The target is an AMMECR1 domain-containing protein from Oceanithermus, possibly just one domain of it. Its binding site is a mostly helical surface, with some strand and loop residues, that mixes hydrophobic and charged side chains.

Target sequence: MKEDLLNHEEKRALLDVAESAIENALNGGPLAPPPLADLPRRLAQPGASFVTLTQGGRLRGCIGSLEPQRPLAEDTHHNALAAAFRDPRFPPLSPSEWPGTEVEVSVLSPPKPLLYENLDDLLRKLAPGMGLVLEHPRGRATYLPQVWEQLPDPELFLTSLARKAGLSPAVYTDPATRLLHYTVDKFTHDDLT

Starting minibinder, 63 residues: DDDETLRIQLKMAKVFAENLPDNDRARRLIDRFYRAAKNGDKEEADRAFDELYEIFFQYLGYV

Folding the sequences together gives this model.
């Protein structure tokens, strides 16, 4: 298996990028991301990330990218601000909330084709921890790996994903269907201490 | 097939009951679904299931 994981220095730097973005916005500081030259080289490479904010274990904001389109550090900076201030499910984060807010960064591996011969083969190949992308001419949908926590049964996972794409479970036997899978390396400061 | 659809819906309804926030609307929809399924009212069961699924999808929170 090809290793796409960040090391501890890279993870710490990326968490600092996310946290500084939010802290600076709350305190009136600089809104620009740190220069890429000041960061580990890997963080200057294209990448896709999610920033998840929680308070007391409950979701407070979560915004991310499914495709690598900009340097990973810039993507994480952008998504941190979006999770804190532009997640339409929540009001903008207030300064009084910040001390009780926990930050998690998730870095997505590049999606790879998931090849399967039939539905039984597909069900055997699915594993908890896989993100899954369903692509079909009539619809597209993605589940992050965390969905497995609520839908651990692969049959239910697939049925729900098809429904999210506006399709029936019969789609998984349609020759036009493509599945892709990916993983997520997620971390907090607690993970690195 | 209708038996397979109901089987999946029943499995999913258990997930909804275990994971949705405990509020009156979610409880009433779960009860409505089980009642329709017990009575063999497929059209009503599908409608209740669709509403539960929409709530569950929003509760999951993301794409």
């Amino acid at each position: 298996m090809k290793e796409d994981l960040l090391n501890h220095e890279e993870k710490r730097a990326l968490l600092d990028v996310a946290e500084s973005a939010i802290e600076n916005a709350l305190n009136g500081g600089p809104l620009a991301p740190p220069p890429l030259a000041d960061l580990p080289r890997r963080l200057a490479q294209p990448g896709a990330s999610f920033v998840t904010l929680t308070q007391g274990g409950r979701l407070r904001g979560c915004i991310g990218s499914l495709e690598p389109q900009r340097p990973l550090a810039e993507d994480t900076h952008h998504n941190a601000l979006a999770a804190a201030f532009r997640d339409p499910r929540f009001p903008p984060l207030s300064p009084s909330e910040w001390p009780g807010t926990e930050v998690e960064v998730s870095v997505l591996s590049p999606p790879k084709p998931l090849l399967y011969e039939n539905l039984d083969d597909l069900l055997r190949k699915l594993a908890p921890g896989m993100g899954l992308v369903l692509e079909h001419p009539r619809g597209r949908a993605t589940y992050l790996p965390q969905v497995w926590e609520q839908l651990p049964d692969p049959e239910l996972f697939l049925t729900s994903l098809a429904r999210k794409a506006g399709l029936s479970p019969a789609v998984y036997t349609d020759p036009a269907t493509r599945l892709l899978h990916y993983t997520v390396d997620k971390f907090t400061h607690d993970d690195l201490t | 097939d209708d038996d397979e659809t109901l089987r999946i819906q029943l499995k999913m309804a258990k997930v909804f009951a275990e994971n949705l926030p405990d509020n009156d609307r979610a409880r009433r929809l779960i009860d409505r679904f089980y009642r329709a399924a017990k009575n063999g009212d497929k059209e009503e069961a599908d409608r209740a299931f669709d509403e539960l699924y929409e709530i569950f999808f929003q509760y999951l929170g993301y794409v």

Binder helix 1 lies along target L151, E155 and L156, while helix 3 meets target Q150, S160, R163 and K164 and leads into a short tail. All structures and effects on binding here are computed predictions, not measurements. Each design makes substitutions in the parent, meaning the best binder so far.

The first design combines D50->Y and F56->Y in helix 3. In the parent, D50 forms a salt bridge with target R163, and F56 rests against target Q150 and L151. Here the pair sharply lowers predicted binding. The model cannot place the binder reliably, so there are no new contacts to read. Losing the bridge or burying a hydroxyl could be responsible.

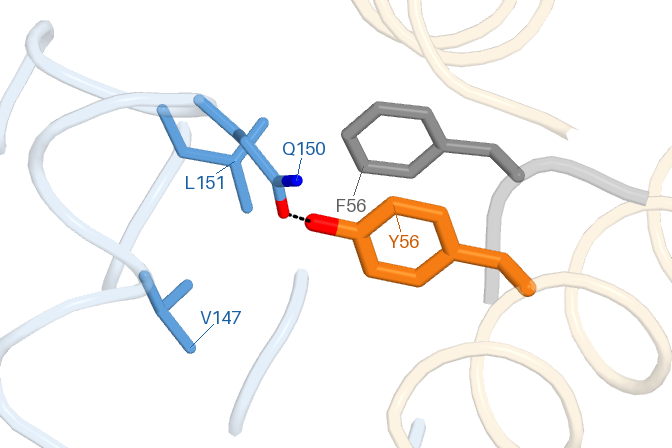
Binder F56->Y beside target V147, Q150 and L151, with the old side chain gray, the new one orange and target residues blue. Dashes in these pictures mark polar contacts in a single prediction; the description keeps to bonds found in a majority of the models.

V15->K changes a helix 1 valine that grazes target Q150, L151 and L156. The model suggests that it leaves affinity far lower than before. No dependable pose emerges. A charge is probably costly to bury beside these leucines.

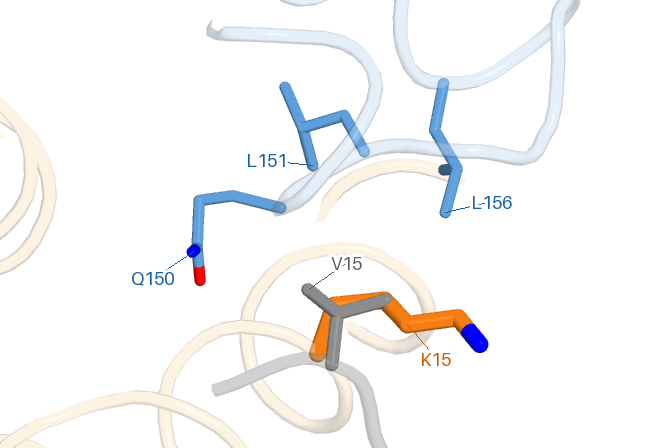
Binder V15->K with target Q150, L151 and L156.

F56->E replaces the ring that lies against target Q150 and L151. In this variant, the predicted interaction is weakened. The binding pose is uncertain, but a carboxylate is likely a poor replacement for a nonpolar ring over a leucine.

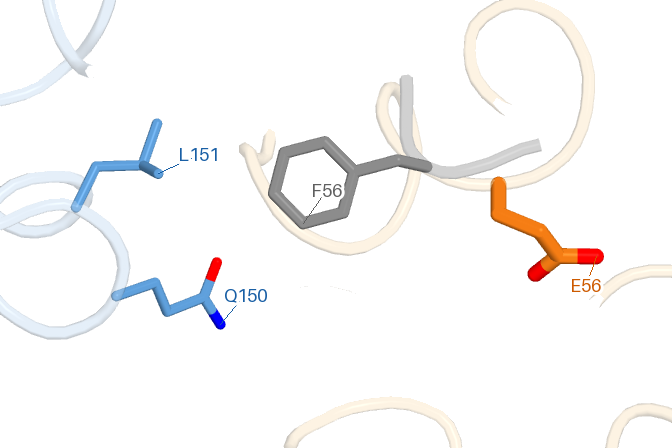
Binder F56->E with target Q150 and L151.

V63->A trims the binder's last residue, which only brushes target L66, T142, Y143, L144 and K164. It renders the binder about as sticky as before in the prediction. The alanine touches target Y143, and its backbone hydrogen-bonds to target K164. The valine side chain seems to add little, and the parent stays.

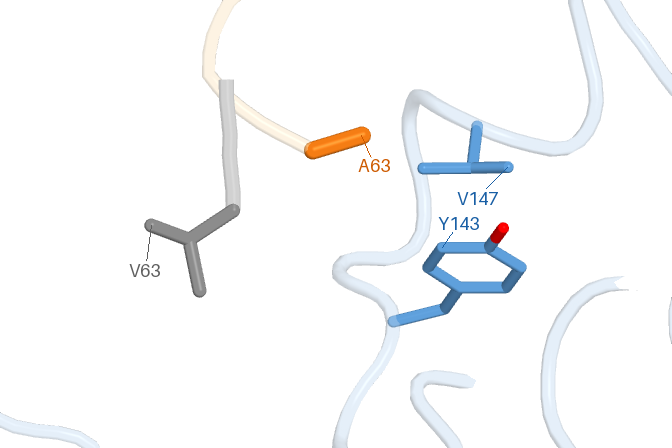
Binder V63->A near target Y143 and V147, with the old binder overlaid on the new pose.

V15->M comes with F57->D in helix 3. V15 sits lightly by target Q150, L151 and L156, and F57 leans on target K164. Here the pair keeps predicted binding steady. M15 reaches target P152 and L156, while D57 makes little contact. Binder L60 gains target Y143, and binder M12 loses target L151. Gains and losses may cancel, and neither substitution is kept.

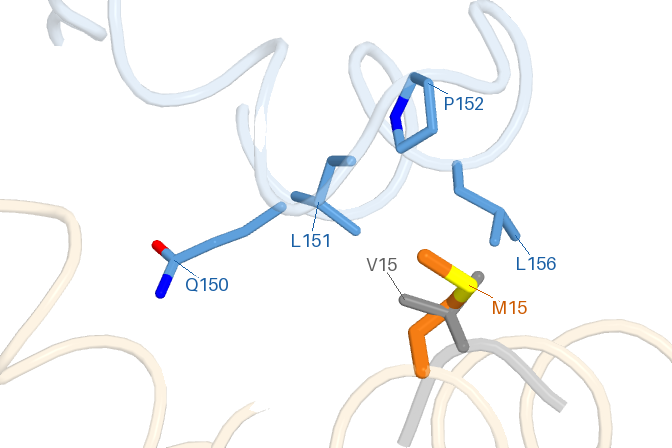
Binder V15->M with target Q150, L151, P152 and L156.

N19->Q lengthens a helix 1 amide that contacts target Q150. The model suggests that it leaves affinity far higher than before, and this design becomes the parent. Q19 still meets target Q150. Binder F57 now reaches target R163 and binder L60 reaches target Y143, while binder Y53 loses its hydrogen bonds to target Y143 and S160. The extra methylene may let the helices settle differently, though the contacts do not explain so large a gain.

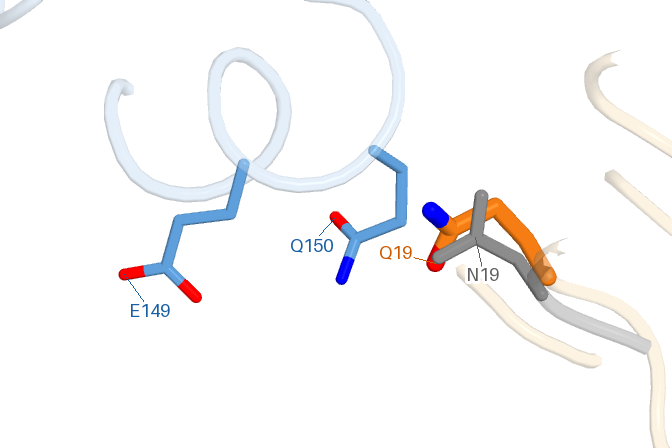
Binder N19->Q with target E149 and Q150.

D46->E and F49->M both lie in helix 3, where D46 has no consistent partner and F49 skims target R163. In this variant, the predicted interaction is strengthened, and both are carried forward. E46 forms a salt bridge with target R163, M49 remains marginal, and binder I8 picks up contact with target L156. Glutamate's longer reach may help, but neither substitution is tested alone.

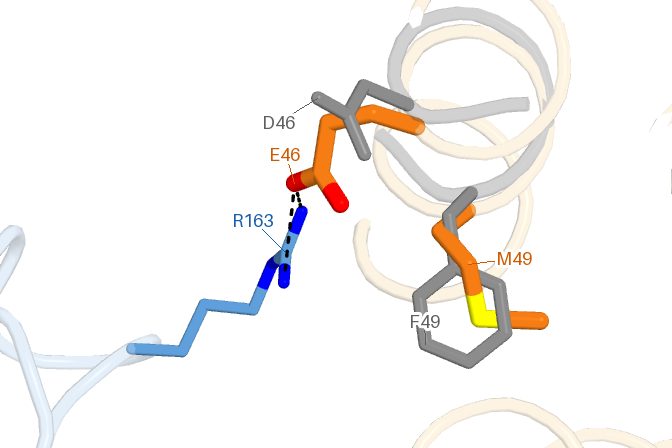
Binder D46->E and F49->M with target R163.

Y53->R is paired with V63->L. In the parent, Y53 on helix 3 lies against target S160 and R163, and V63 against target F50. The pair renders the binder much less sticky in the prediction. R53 sets its positive charge beside target R163, and L63 leaves target F50 to graze target Q146 and Q150. Binder Y62 also loses target L144. Repulsion, loss of the ring and a shifted tail are all plausible causes.

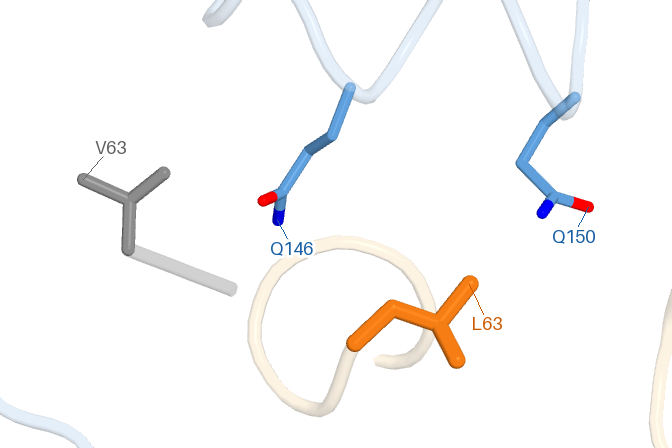
Binder V63->L near target Q146 and Q150, with the old binder overlaid on the new pose.

D50->S removes an acid that pairs with target R163. Here it keeps predicted binding steady, so the parent stands. Serine hydrogen-bonds to the same arginine. With binder E46 also present, a small polar residue appears sufficient.

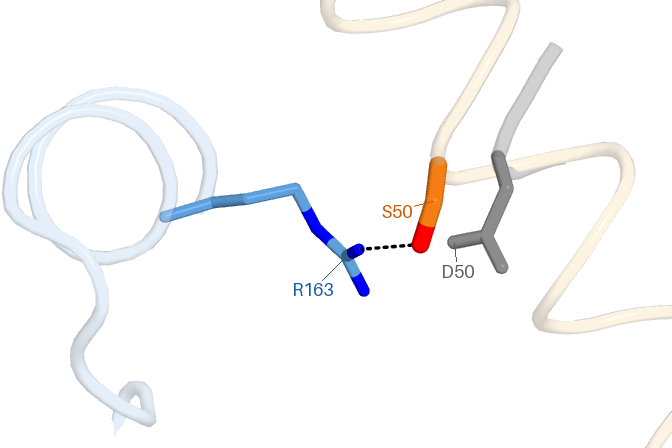
Binder D50->S with target R163.

K11->Q alters a helix 1 lysine that forms salt bridges with target D153 and E155 and touches target L156. The model suggests that it leaves affinity about where it was, and it is not kept. Glutamine retains only the leucine contact. The bridges may be worth little because water competes for these charges.

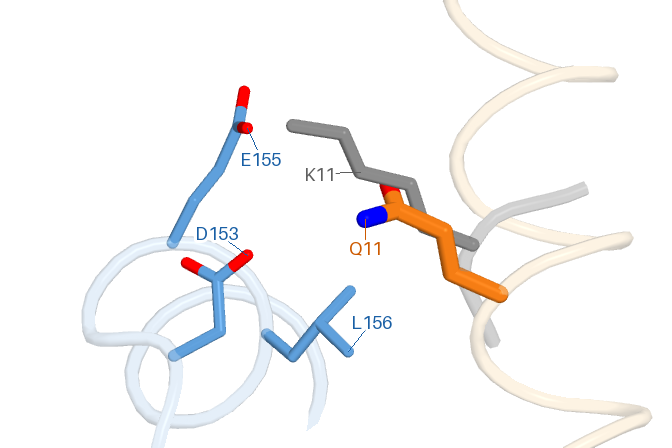
Binder K11->Q with target D153, E155 and L156.

G61->P and Y62->D change the tail, where the G61 backbone hydrogen-bonds to target R89 and Y62 covers target L144 and V147. In this variant, the predicted interaction is preserved, and the parent is unchanged. P61 now contacts target L144, and D62 forms a salt bridge with target K164. The tail seems able to trade one set of contacts for another.

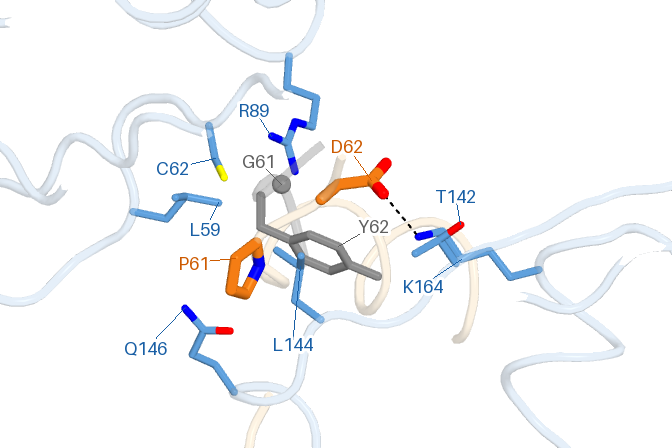
Binder G61->P and Y62->D with target residues including R89, L144 and K164.

I8->Y accompanies G61->R. I8 on helix 1 nestles among target E155, L156 and T159, while G61 bonds to target R89. The pair renders the binder less sticky in the prediction. Y8 keeps only target E155, and R61 finds no lasting partner. The ring may fit poorly where isoleucine sat, though the lost backbone bond could also matter.

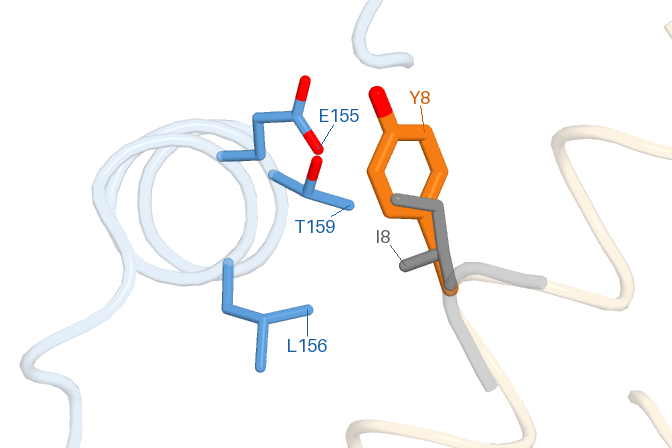
Binder I8->Y with target E155, L156 and T159.

Y53->I replaces the ring lying on target S160 and R163. Here it sharply lowers predicted binding. Isoleucine touches the same residues, but helix 1 contacts shift: binder I8 loses target E155 and L156, and binder M12 moves from target L151 to T159 and S160. The tyrosine's size and flat shape may help seat both helices.

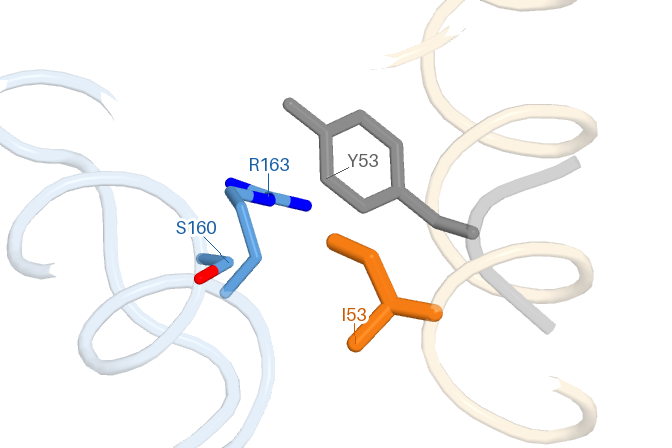
Binder Y53->I with target S160 and R163.

E4->D is combined with E46->Q. E4 on helix 1 sits near the like-charged target E155, and E46 pairs with target R163. The model suggests that these leave affinity about where it was, and neither is kept. Neither new residue holds a target contact. Relief of repulsion may offset the lost bridge, or both may matter little.

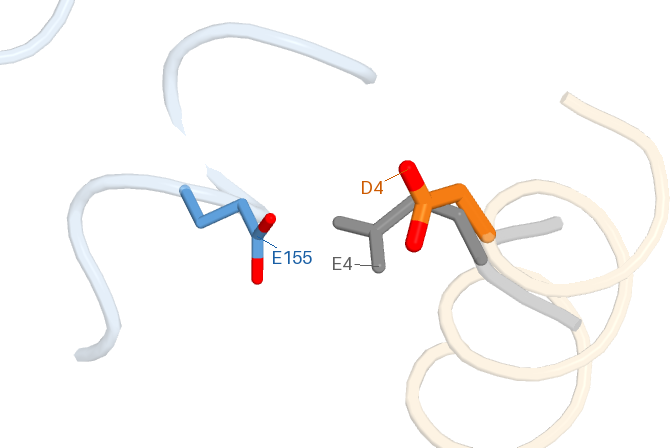
Binder E4->D with target E155.

I8->K comes with Y62->F. I8 contacts target E155, L156 and T159, and Y62 contacts target L144 and V147. In this variant, the predicted interaction is weakened. K8 forms a salt bridge with target E155, which binder K11 loses, and no longer reaches target L156 or T159. F62 keeps the tyrosine's partners and adds target T142 and Y143. Lost nonpolar contact at binder position 8 seems the likelier cause, though it is not isolated.

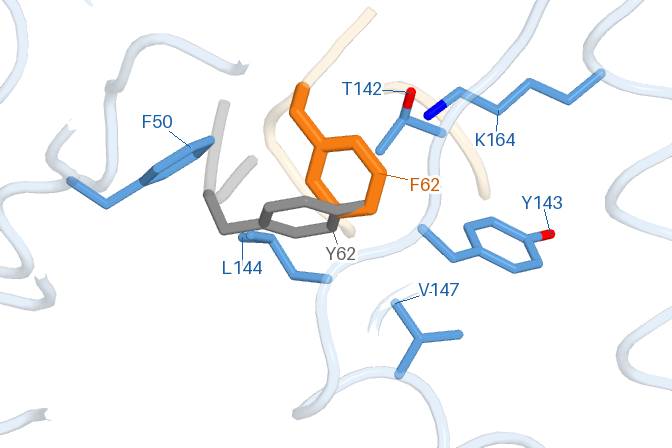
Binder Y62->F near target F50, T142, Y143, L144, V147 and K164, with the old binder overlaid on the new pose.

The best design overall carries N19->Q, D46->E and F49->M. It is predicted to bind far better than the start, with a confidently modelled interface.

Final sequence: DDDETLRIQLKMAKVFAEQLPDNDRARRLIDRFYRAAKNGDKEEAERAMDELYEIFFQYLGYV

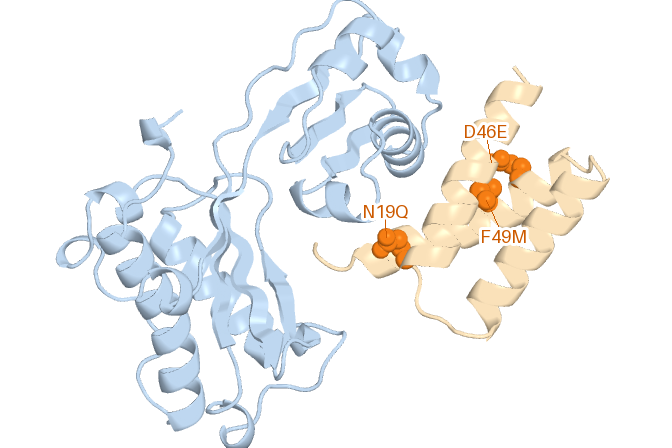
The final complex, with the target pale blue, the binder pale orange and the side chains from N19->Q, D46->E and F49->M as orange spheres.

The predictions favor a binder that covers target L151 and L156 with nonpolar side chains, here I8, M12, V15 and F56. They also favor glutamine at binder position 19 against target Q150, and tyrosine at 53 against target S160 and R163. Binder E46 and M49 help as a pair near that arginine, although individual salt bridges from binder positions 11, 46 and 50 appear replaceable, and the tail accepts some variation. The predictions argue against lysine at binder position 15, glutamate at 56 and isoleucine at 53. Less certainly, because they come in pairs, they also argue against arginine at 53, tyrosine at 50 or 56, and tyrosine or lysine at 8.